A two-helix minibinder against a bacterial terminase

We began with a 63-residue minibinder that laid two helices against a largely helical surface of a bacterial terminase.

The target sequence: MNLNIKPKKPPKHLSKEGQALWNKLLNEYSIEDEAGLLILSTAMEAFDRMREAQAIIKKEGMQVADRFGQMKAHPLTVTERDSRSAMMQAMKSLNLDLEPLNDRAGRPAGR

The starting binder: MSRREWRRAIRAAMAEFARRQAERIIEEEGEDDLSPDDREFVGELADLREELMRMIEEEDRRS

Predicted complex (target, then binder):
Amino acid sequence: MNLNIKPKKPPKHLSKEGQALWNKLLNEYSIEDEAGLLILSTAMEAFDRMREAQAIIKKEGMQVADRFGQMKAHPLTVTERDSRSAMMQAMKSLNLDLEPLNDRAGRPAGR
Amino acid sequence: MSRREWRRAIRAAMAEFARRQAERIIEEEGEDDLSPDDREFVGELADLREELMRMIEEEDRRS
């Protein structure tokens, strides 16, 4: 059992760029807090989803034909905007968790 | 690491994350070719970075 294990490895589902940024942030800023790393990975996942959606839309066009031949917005347009919002929300949530809490409730172990 | 040092490190990492994502968008799209949505998002990232840097500086002055 490795009692000194820290979540040093980037999540495998992050893009190559996201994994590189994860490693850079860990190494340069010595971030060892597991909750903080999880929120950062959520922000990176959202950014990667946003960029992937953008790339597909650029390739396929802002409008695509539906099954009836009518042009409608590319369905990934919604994914792109939702992912952008999710990234910003993750960053704002992390910043809020850093504030000293005068009324912070105790947390049960293992929860 | 003290709680103050830990908060400073997390905020610095968040600021660098915001800067890097804006940089990636500009590099991939070209500075002169940013769509309105990308330009707005780059601005939001810059605003977030500025706020984080202000909070770091404020806390540094208190220590």
């Amino acid at each position: 059992m490795n009692l000194n294990i820290k979540p040093k490895k980037p999540p495998k589902h992050l893009s190559k760029e996201g994994q590189a940024l994860w490693n850079k942030l860990l190494n340069e800023y010595s971030i060892e807090d597991e909750a903080g790393l999880l929120i950062l990975s959520t922000a990176m996942e959202a950014f990667d989803r946003m960029r992937e959606a953008q790339a597909i839309i650029k390739k396929e066009g802002m409008q695509v034909a539906d099954r009836f031949g009518q042009m409608k917005a590319h369905p990934l347009t919604v994914t792109e905007r939702d992912s952008r919002s999710a990234m910003m929300q993750a960053m704002k949530s992390l910043n809020l968790d850093l504030e000293p809490l005068n009324d912070r409730a105790g947390r049960p172990a293992g929860r | 690491m003290s709680r103050r040092e830990w908060r400073r490190a997390i905020r610095a990492a968040m600021a660098e994350f915001a800067r890097r994502q804006a940089e990636r968008i500009i590099e991939e799209e070209g500075e002169d070719d940013l769509s309105p949505d990308d330009r707005e998002f780059v601005g939001e990232l810059a605003d977030l970075r500025e706020e984080l840097m202000r909070m770091i500086e404020e806390e540094d002055r208190r220590s």

The binder's first helix made most of the contacts. Its Ile10, Met14 and Phe17 met a hydrophobic stretch that included the target's Leu21, Met44, Met91, Leu94 and Leu98, while its Glu28 and Glu29 paired with the target's Arg51. From the second helix, Phe41 and Leu48 rested on a methionine-rich patch around the target's Met88.

No affinity was measured here: every structure and outcome is a computed prediction. Each round changed the binder, starting from the best version so far, which I'll call the working design.

1. We changed arginine 7 to leucine, and the modelled interaction got much weaker. The arginine had lain against the target's Leu98 and Pro100, whereas the variant could not be placed reliably at all. Leucine might seem suited to such neighbours, but this spot may need arginine's reach or its polar tip. The starting design stayed.

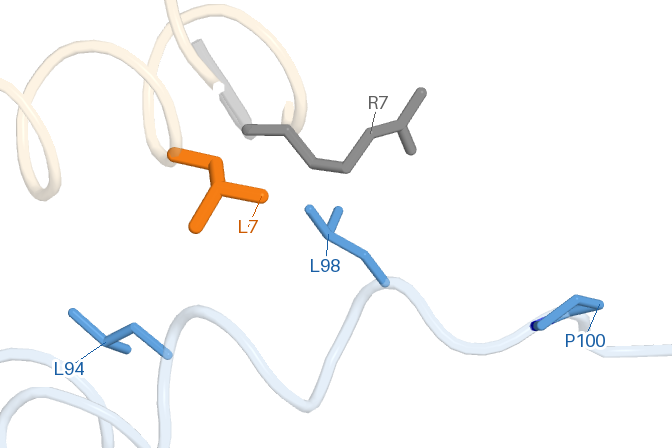
Arginine 7 to leucine near the target's Leu94, Leu98 and Pro100, with the old side chain gray, the new one orange and target residues blue. Throughout, dashed lines are the polar contacts of just the one model drawn; the text goes by what most predictions agree on, which may be fewer bonds.

2. Glutamate 27 to arginine, together with aspartate 38 to asparagine, made the modelled interaction stronger. Neither residue at position 27 touched the target consistently. The binder's Asn38 kept the hydrogen bond to the target's Gln54 without putting a negative charge beside the target's Glu80. That relief may have helped, though the binder's Asp37 now approached Glu80 and neither substitution was tested alone. Both entered the working design.

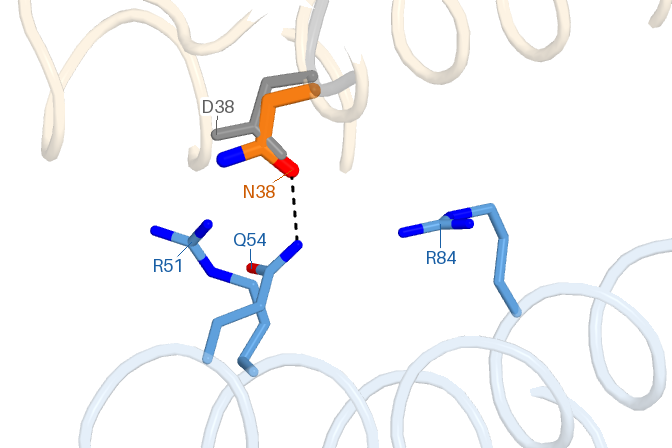
Aspartate 38 to asparagine, with the target's Arg51, Gln54 and Arg84.

3. With isoleucine 10 to phenylalanine, the modelled interaction weakened sharply. The ring kept isoleucine's contacts with the target's Ile31, Leu94 and Leu98 and added Leu25. Elsewhere, the binder's Phe17 lost the target's Ala43, and the binder's Arg24 came near the like-charged target Arg51. Perhaps the ring unsettled the fit in this particular design, and we kept isoleucine.

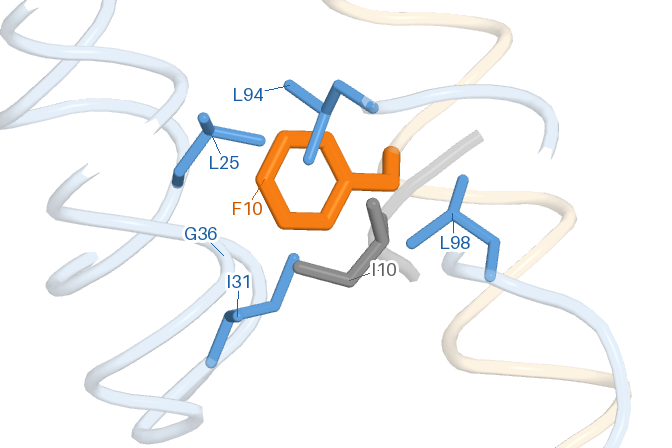
Isoleucine 10 to phenylalanine among the target's Leu25, Ile31, Leu94 and Leu98.

4. Next came arginine 20 to asparagine, phenylalanine 41 to arginine and leucine 48 to methionine. The modelled interaction was far weaker, with no dependable binding arrangement, and all were dropped. The binder's Phe41 had nestled among the target's Phe47, Met50, Arg84, Met87 and Met88. Putting a positive charge in that greasy site, beside another arginine, is the likeliest cause, although the other substitutions may have contributed.

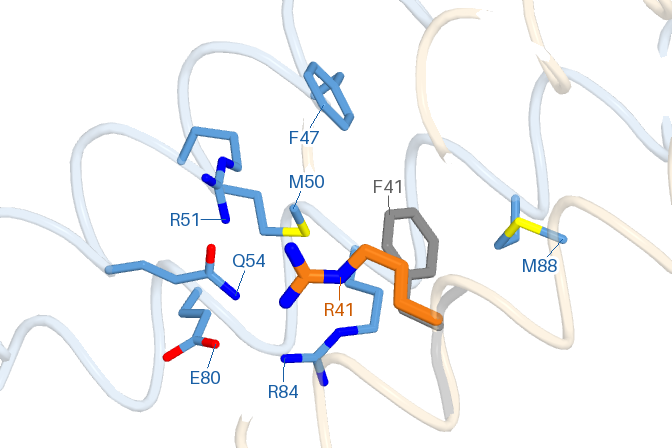
Phenylalanine 41 to arginine, overlaid on the earlier design's pose, with the target's Phe47, Met50, Arg84 and Met88.

5. Combining alanine 13 to valine, arginine 24 to asparagine and leucine 52 to tryptophan greatly weakened the modelled interaction. No convincing pose emerged. The binder's Arg24 had formed a salt bridge with the target's Asp48, which neutral asparagine cannot do. The other substitutions added bulk where the binder met the target's Leu25, Tyr29 and Asn95. Any of these could have mattered, and none was kept.

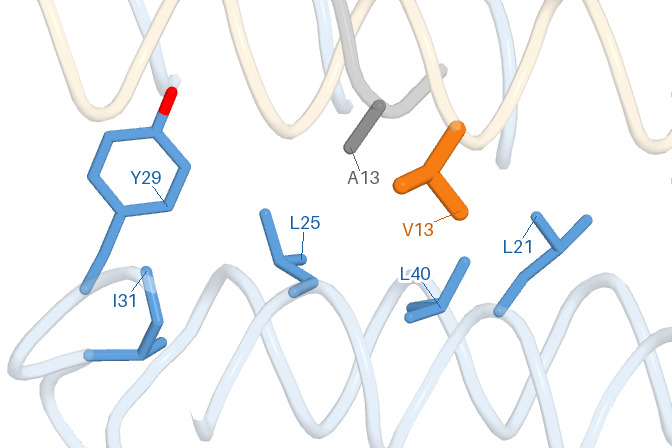
Alanine 13 to valine beside the target's Leu25, Tyr29 and Ile31.

6. When we made alanine 9 to phenylalanine and arginine 24 to glutamate, the modelled interaction again became much weaker. The variant's placement was uncertain. A large ring might have crowded the target's Tyr29 and Ile31, which the alanine had touched, and the new glutamate would be expected to repel the target's Glu17 and Asp48. We set the pair aside without separating their effects.

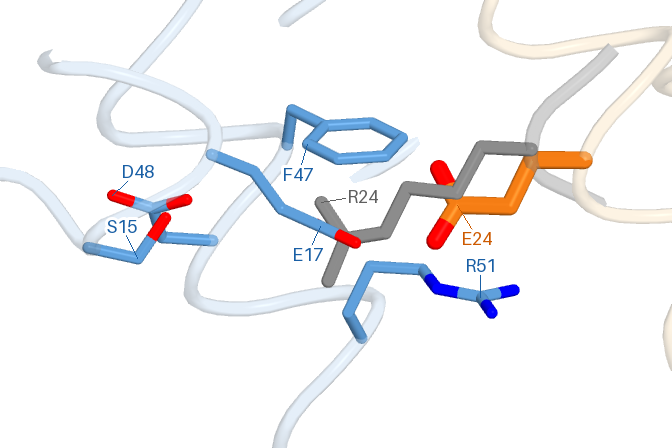
Arginine 24 to glutamate, with the target's Glu17, Phe47 and Asp48.

7. Phenylalanine 17 to leucine strengthened the modelled interaction. Leucine held on to the target's Leu21, Met44 and Met91, gave up Ala43 and Met87, and picked up Leu25. The binder's Glu16 and Arg20 also settled against the target's Leu25 and Leu21, respectively. A smaller hydrophobic side chain may have let the helix seat more comfortably. Leu17 joined the working design.

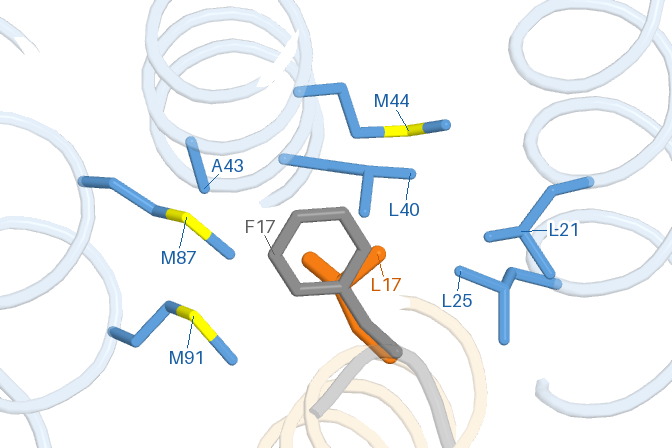
Phenylalanine 17 to leucine among the target's Leu21, Leu25, Met44 and Met91.

8. Glutamine 21 to glycine left the modelled interaction essentially unchanged. Glutamine had leaned on the target's Phe47 and Met87, while glycine only grazed Phe47. The binder's Leu17 now reached Met87, which may have compensated. Glutamine stayed for now.

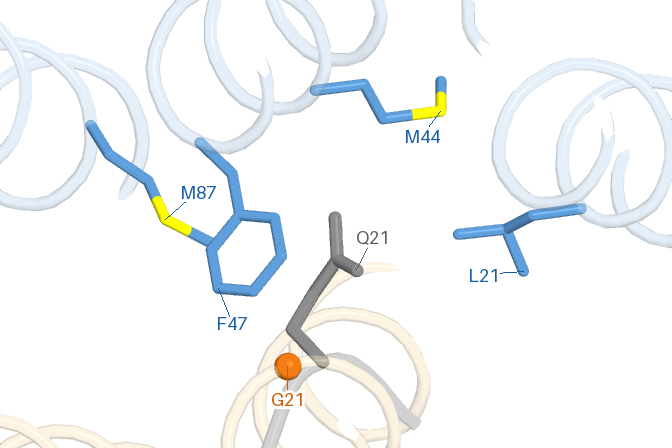
Glutamine 21 to glycine near the target's Phe47 and Met87.

9. After glutamate 29 to aspartate, the modelled interaction held steady. The shorter acid lost its packing against the target's Arg51 but preserved the salt bridge, suggesting that charge mattered more than length here. We retained glutamate.

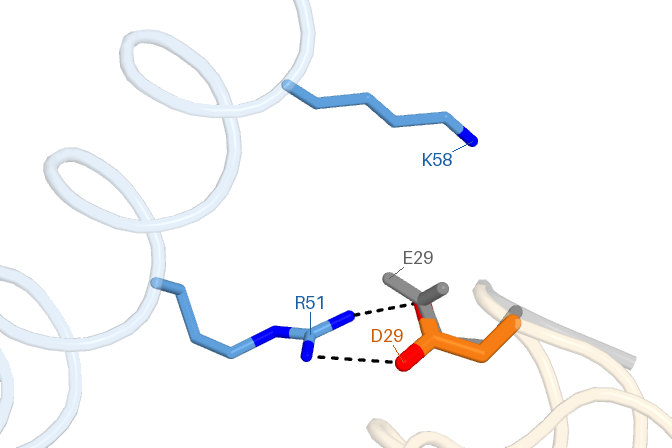
Glutamate 29 to aspartate, with the target's Arg51 and Lys58.

10. We paired leucine 17 to arginine with glutamate 28 to threonine, and the modelled interaction became far weaker. The binder no longer had a credible position on the target. Arginine brought a charge to the site lined by the target's Leu21, Leu25, Met44 and Met91, while threonine removed a salt-bridge partner for the target's Arg51. Either could have been costly, and neither went forward.

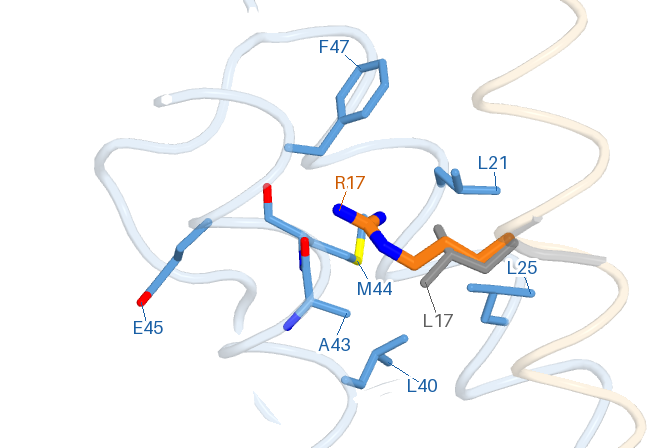
Leucine 17 to arginine, superposed on the earlier design's pose, with the target's Leu21, Leu25 and Met44.

11. On its own, glutamate 28 to leucine made the modelled interaction much weaker. Again there was no trustworthy pose. Although the glutamate had sat near the target's like-charged Glu17, its salt bridge with the target's Arg51 apparently outweighed that drawback. Losing it might also account for the previous round. Glutamate remained.

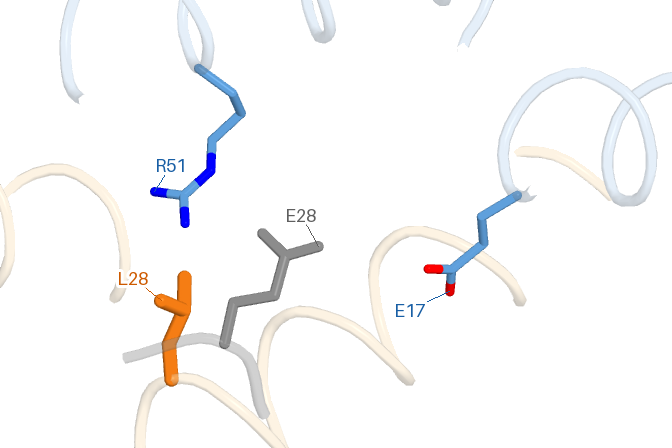
Glutamate 28 to leucine, laid over the earlier design's pose, with the target's Glu17 and Arg51.

12. Glutamate 44 to serine made no real difference to the modelled interaction. A salt bridge with the target's Arg84 gave way to a glancing contact with the target's Met88. Evidently not every charge pair carried equal weight, though the contacts alone don't say why. The working design kept its glutamate.

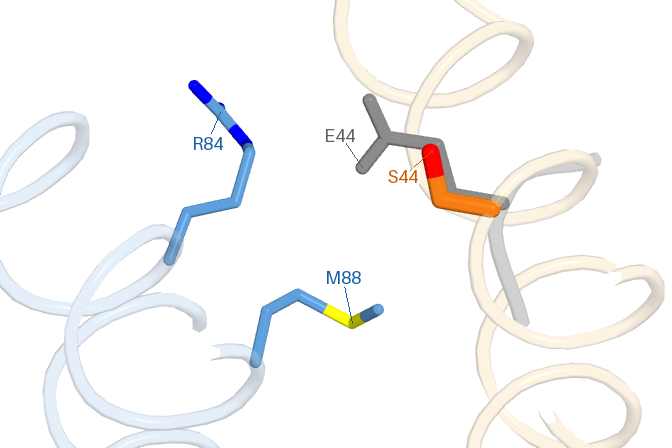
Glutamate 44 to serine beside the target's Arg84 and Met88.

13. With tryptophan 6 to arginine, the modelled interaction grew stronger. Tryptophan had hydrogen-bonded to the target's Asp33 and touched Leu94. Arginine let go of Leu94 but lay along Asp33 and formed a salt bridge with it. An opposite charge probably suited this acidic loop better than a bulky ring did. We carried Arg6 forward.

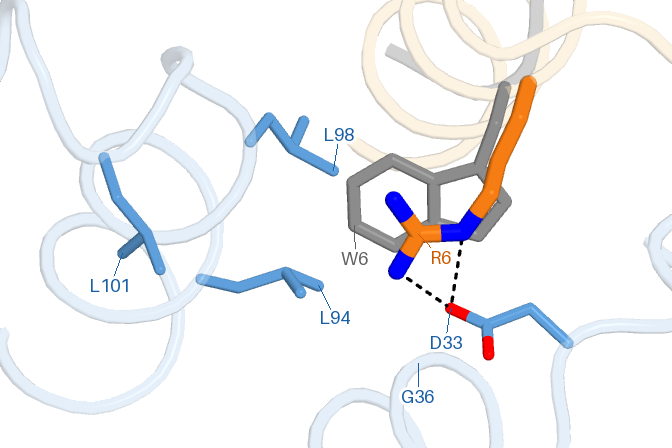
Tryptophan 6 to arginine, with the target's Asp33, Leu94 and Leu98.

14. Arginine 27 to glutamine plus asparagine 38 to alanine weakened the modelled interaction considerably. By now the binder's Arg27 had acquired a salt bridge with the target's Glu17, and Asn38 still hydrogen-bonded to the target's Gln54. Neither replacement made a lasting contact. Losing these polar links plausibly explains the decline, in unknown shares, and both substitutions were discarded.

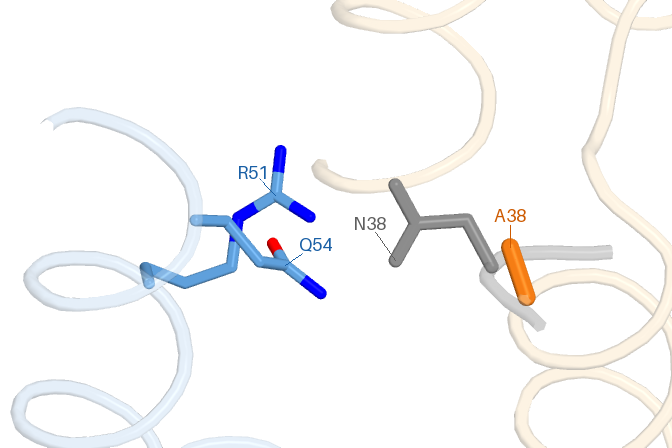
Asparagine 38 to alanine near the target's Arg51 and Gln54.

15. For glutamine 21 to alanine, the modelled interaction was about the same. Alanine still touched the target's Phe47, and the binder's Leu17 again took over the contact with the target's Met87. As with glycine, a long side chain seemed dispensable. The working design did not change.

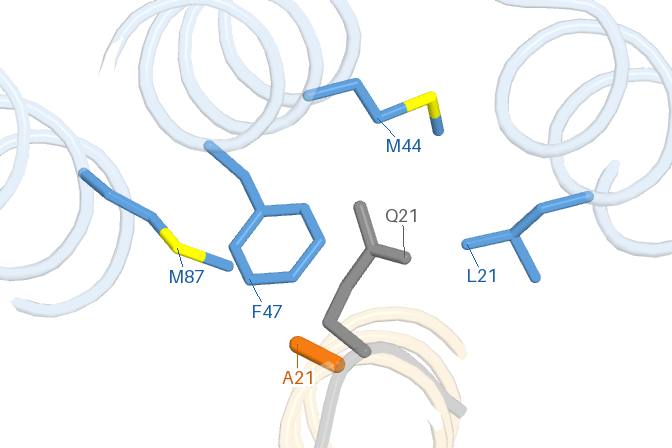
Glutamine 21 to alanine, with the target's Phe47 and Met87.

16. Methionine 55 to proline gave a weaker modelled interaction. Methionine's contact with the target's Asn95 disappeared, as did the salt bridge between the binder's Arg11 and the target's Glu99. Proline lacks the backbone hydrogen-bond donor a helix uses, so it may have distorted the second helix and shifted the first. Methionine stayed.

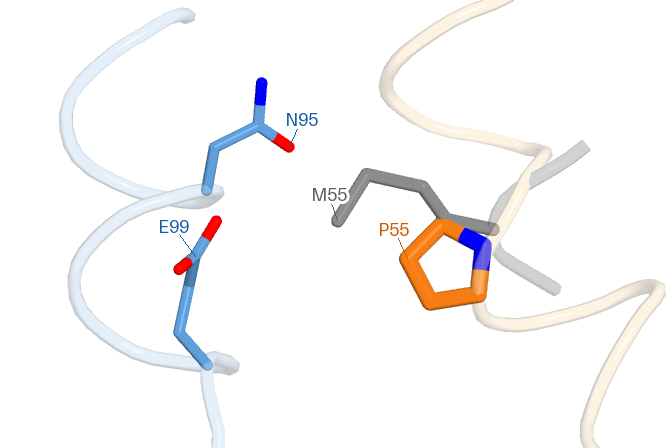
Methionine 55 to proline near the target's Asn95 and Glu99.

17. We tried isoleucine 10 to tyrosine, and the modelled interaction neither gained nor lost appreciably. Tyrosine kept the target's Asp33, Leu94 and Leu98, added Ile31 and Gly36, and hydrogen-bonded to Asp33, while the binder's Arg11 slipped off Leu98. A ring could therefore fit in this design, but its extra contacts brought no net benefit. Isoleucine was retained.

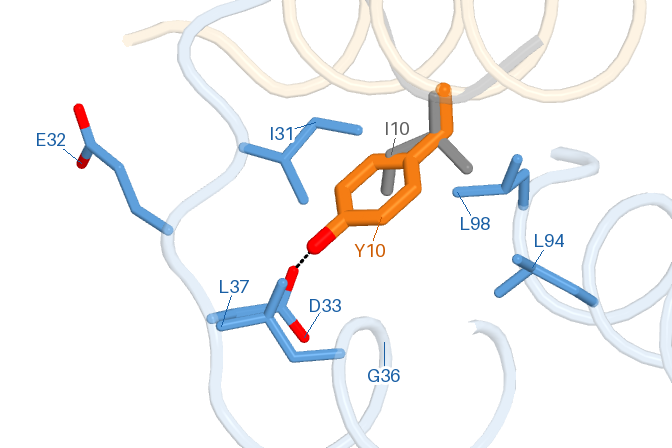
Isoleucine 10 to tyrosine among the target's Ile31, Asp33, Gly36 and Leu98.

18. Alanine 13 to glutamate and arginine 20 to tyrosine together left the modelled interaction far weaker. Tyrosine hydrogen-bonded to the target's Glu17, but the binder's Arg24 lost its salt bridge with that residue. Where alanine had touched the target's Tyr29, glutamate also pressed on Leu25 and Ile31. A charge in those hydrophobic surroundings may have been costly, though we couldn't isolate it. Neither substitution survived.

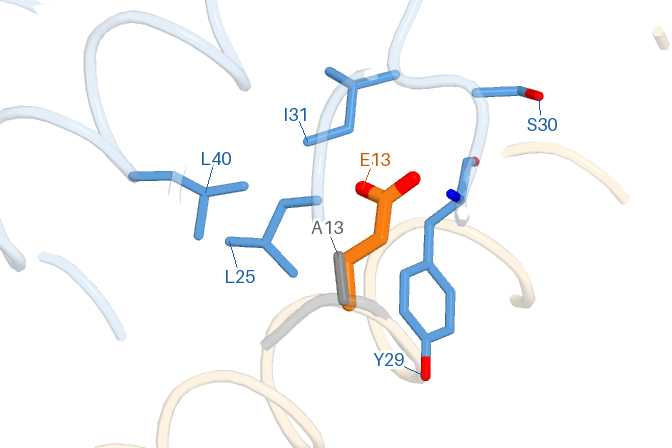
Alanine 13 to glutamate against the target's Leu25, Tyr29 and Ile31.

19. We combined isoleucine 10 to phenylalanine, arginine 20 to alanine and glutamine 21 to alanine, and the modelled interaction got stronger. The ring added the target's Ile31 and Gly36 to isoleucine's contacts, this time without touching Leu25. The binder's Ala21 stayed on the target's Phe47. Removing the binder's Arg20 took a positive charge away from the target's Lys24, which now paired with the binder's Glu16, although the binder's Arg19 came close. The changes around position 10 since round 3 may have made room for the ring, but no single substitution can take the credit. All were kept.

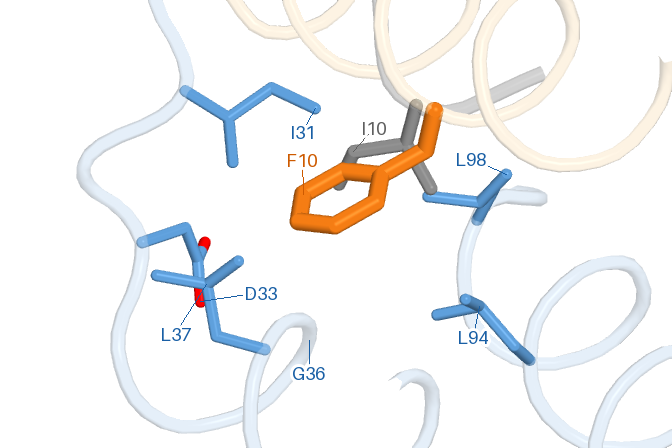
Isoleucine 10 to phenylalanine, with the target's Ile31, Asp33, Gly36, Leu94 and Leu98.

That gave the best design of the run, with a confidently predicted interface and a modelled interaction far stronger than at the start. It carried Arg6, Phe10, Leu17, Ala20, Ala21, Arg27 and Asn38.

The final binder: MSRRERRRAFRAAMAELARAAAERIIREEGEDDLSPDNREFVGELADLREELMRMIEEEDRRS

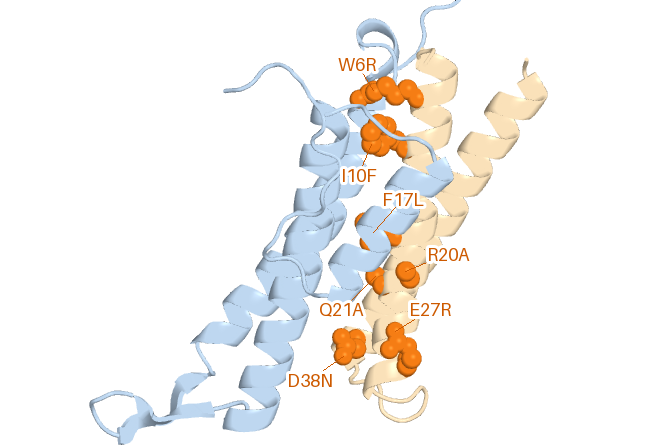
The whole final complex, with the target pale blue, the binder pale orange and side chains that differ from the start as orange spheres.

So what did this target want? The predictions favored a hydrophobic centre built from binder positions 10, 14, 17, 41 and 48, facing the target's leucines and methionines, though Met14 was never varied. Leucine did better than phenylalanine at 17, and the value of a ring at 10 depended on the rest of the design. Small residues sufficed at 20 and 21.

Around that centre, the predictions favored matched polar partners: the binder's Arg6 for the target's Asp33, and its Glu28 for the target's Arg51, with either acid serving at binder position 29. The binder's Arg7 was worth preserving too. Evidence from combined substitutions also supported binder arginines at 24 and 27, facing the target's Glu17 and Asp48, and a neutral hydrogen-bonding residue at 38 for the target's Gln54.

The predictions argued against leucine at binder positions 7 and 28 and proline at 55. More tentatively, since these came with other changes, they disfavored extra bulk at 9 and 13 and charges at 13, 17 and 41, where the binder met the target's hydrophobic surface.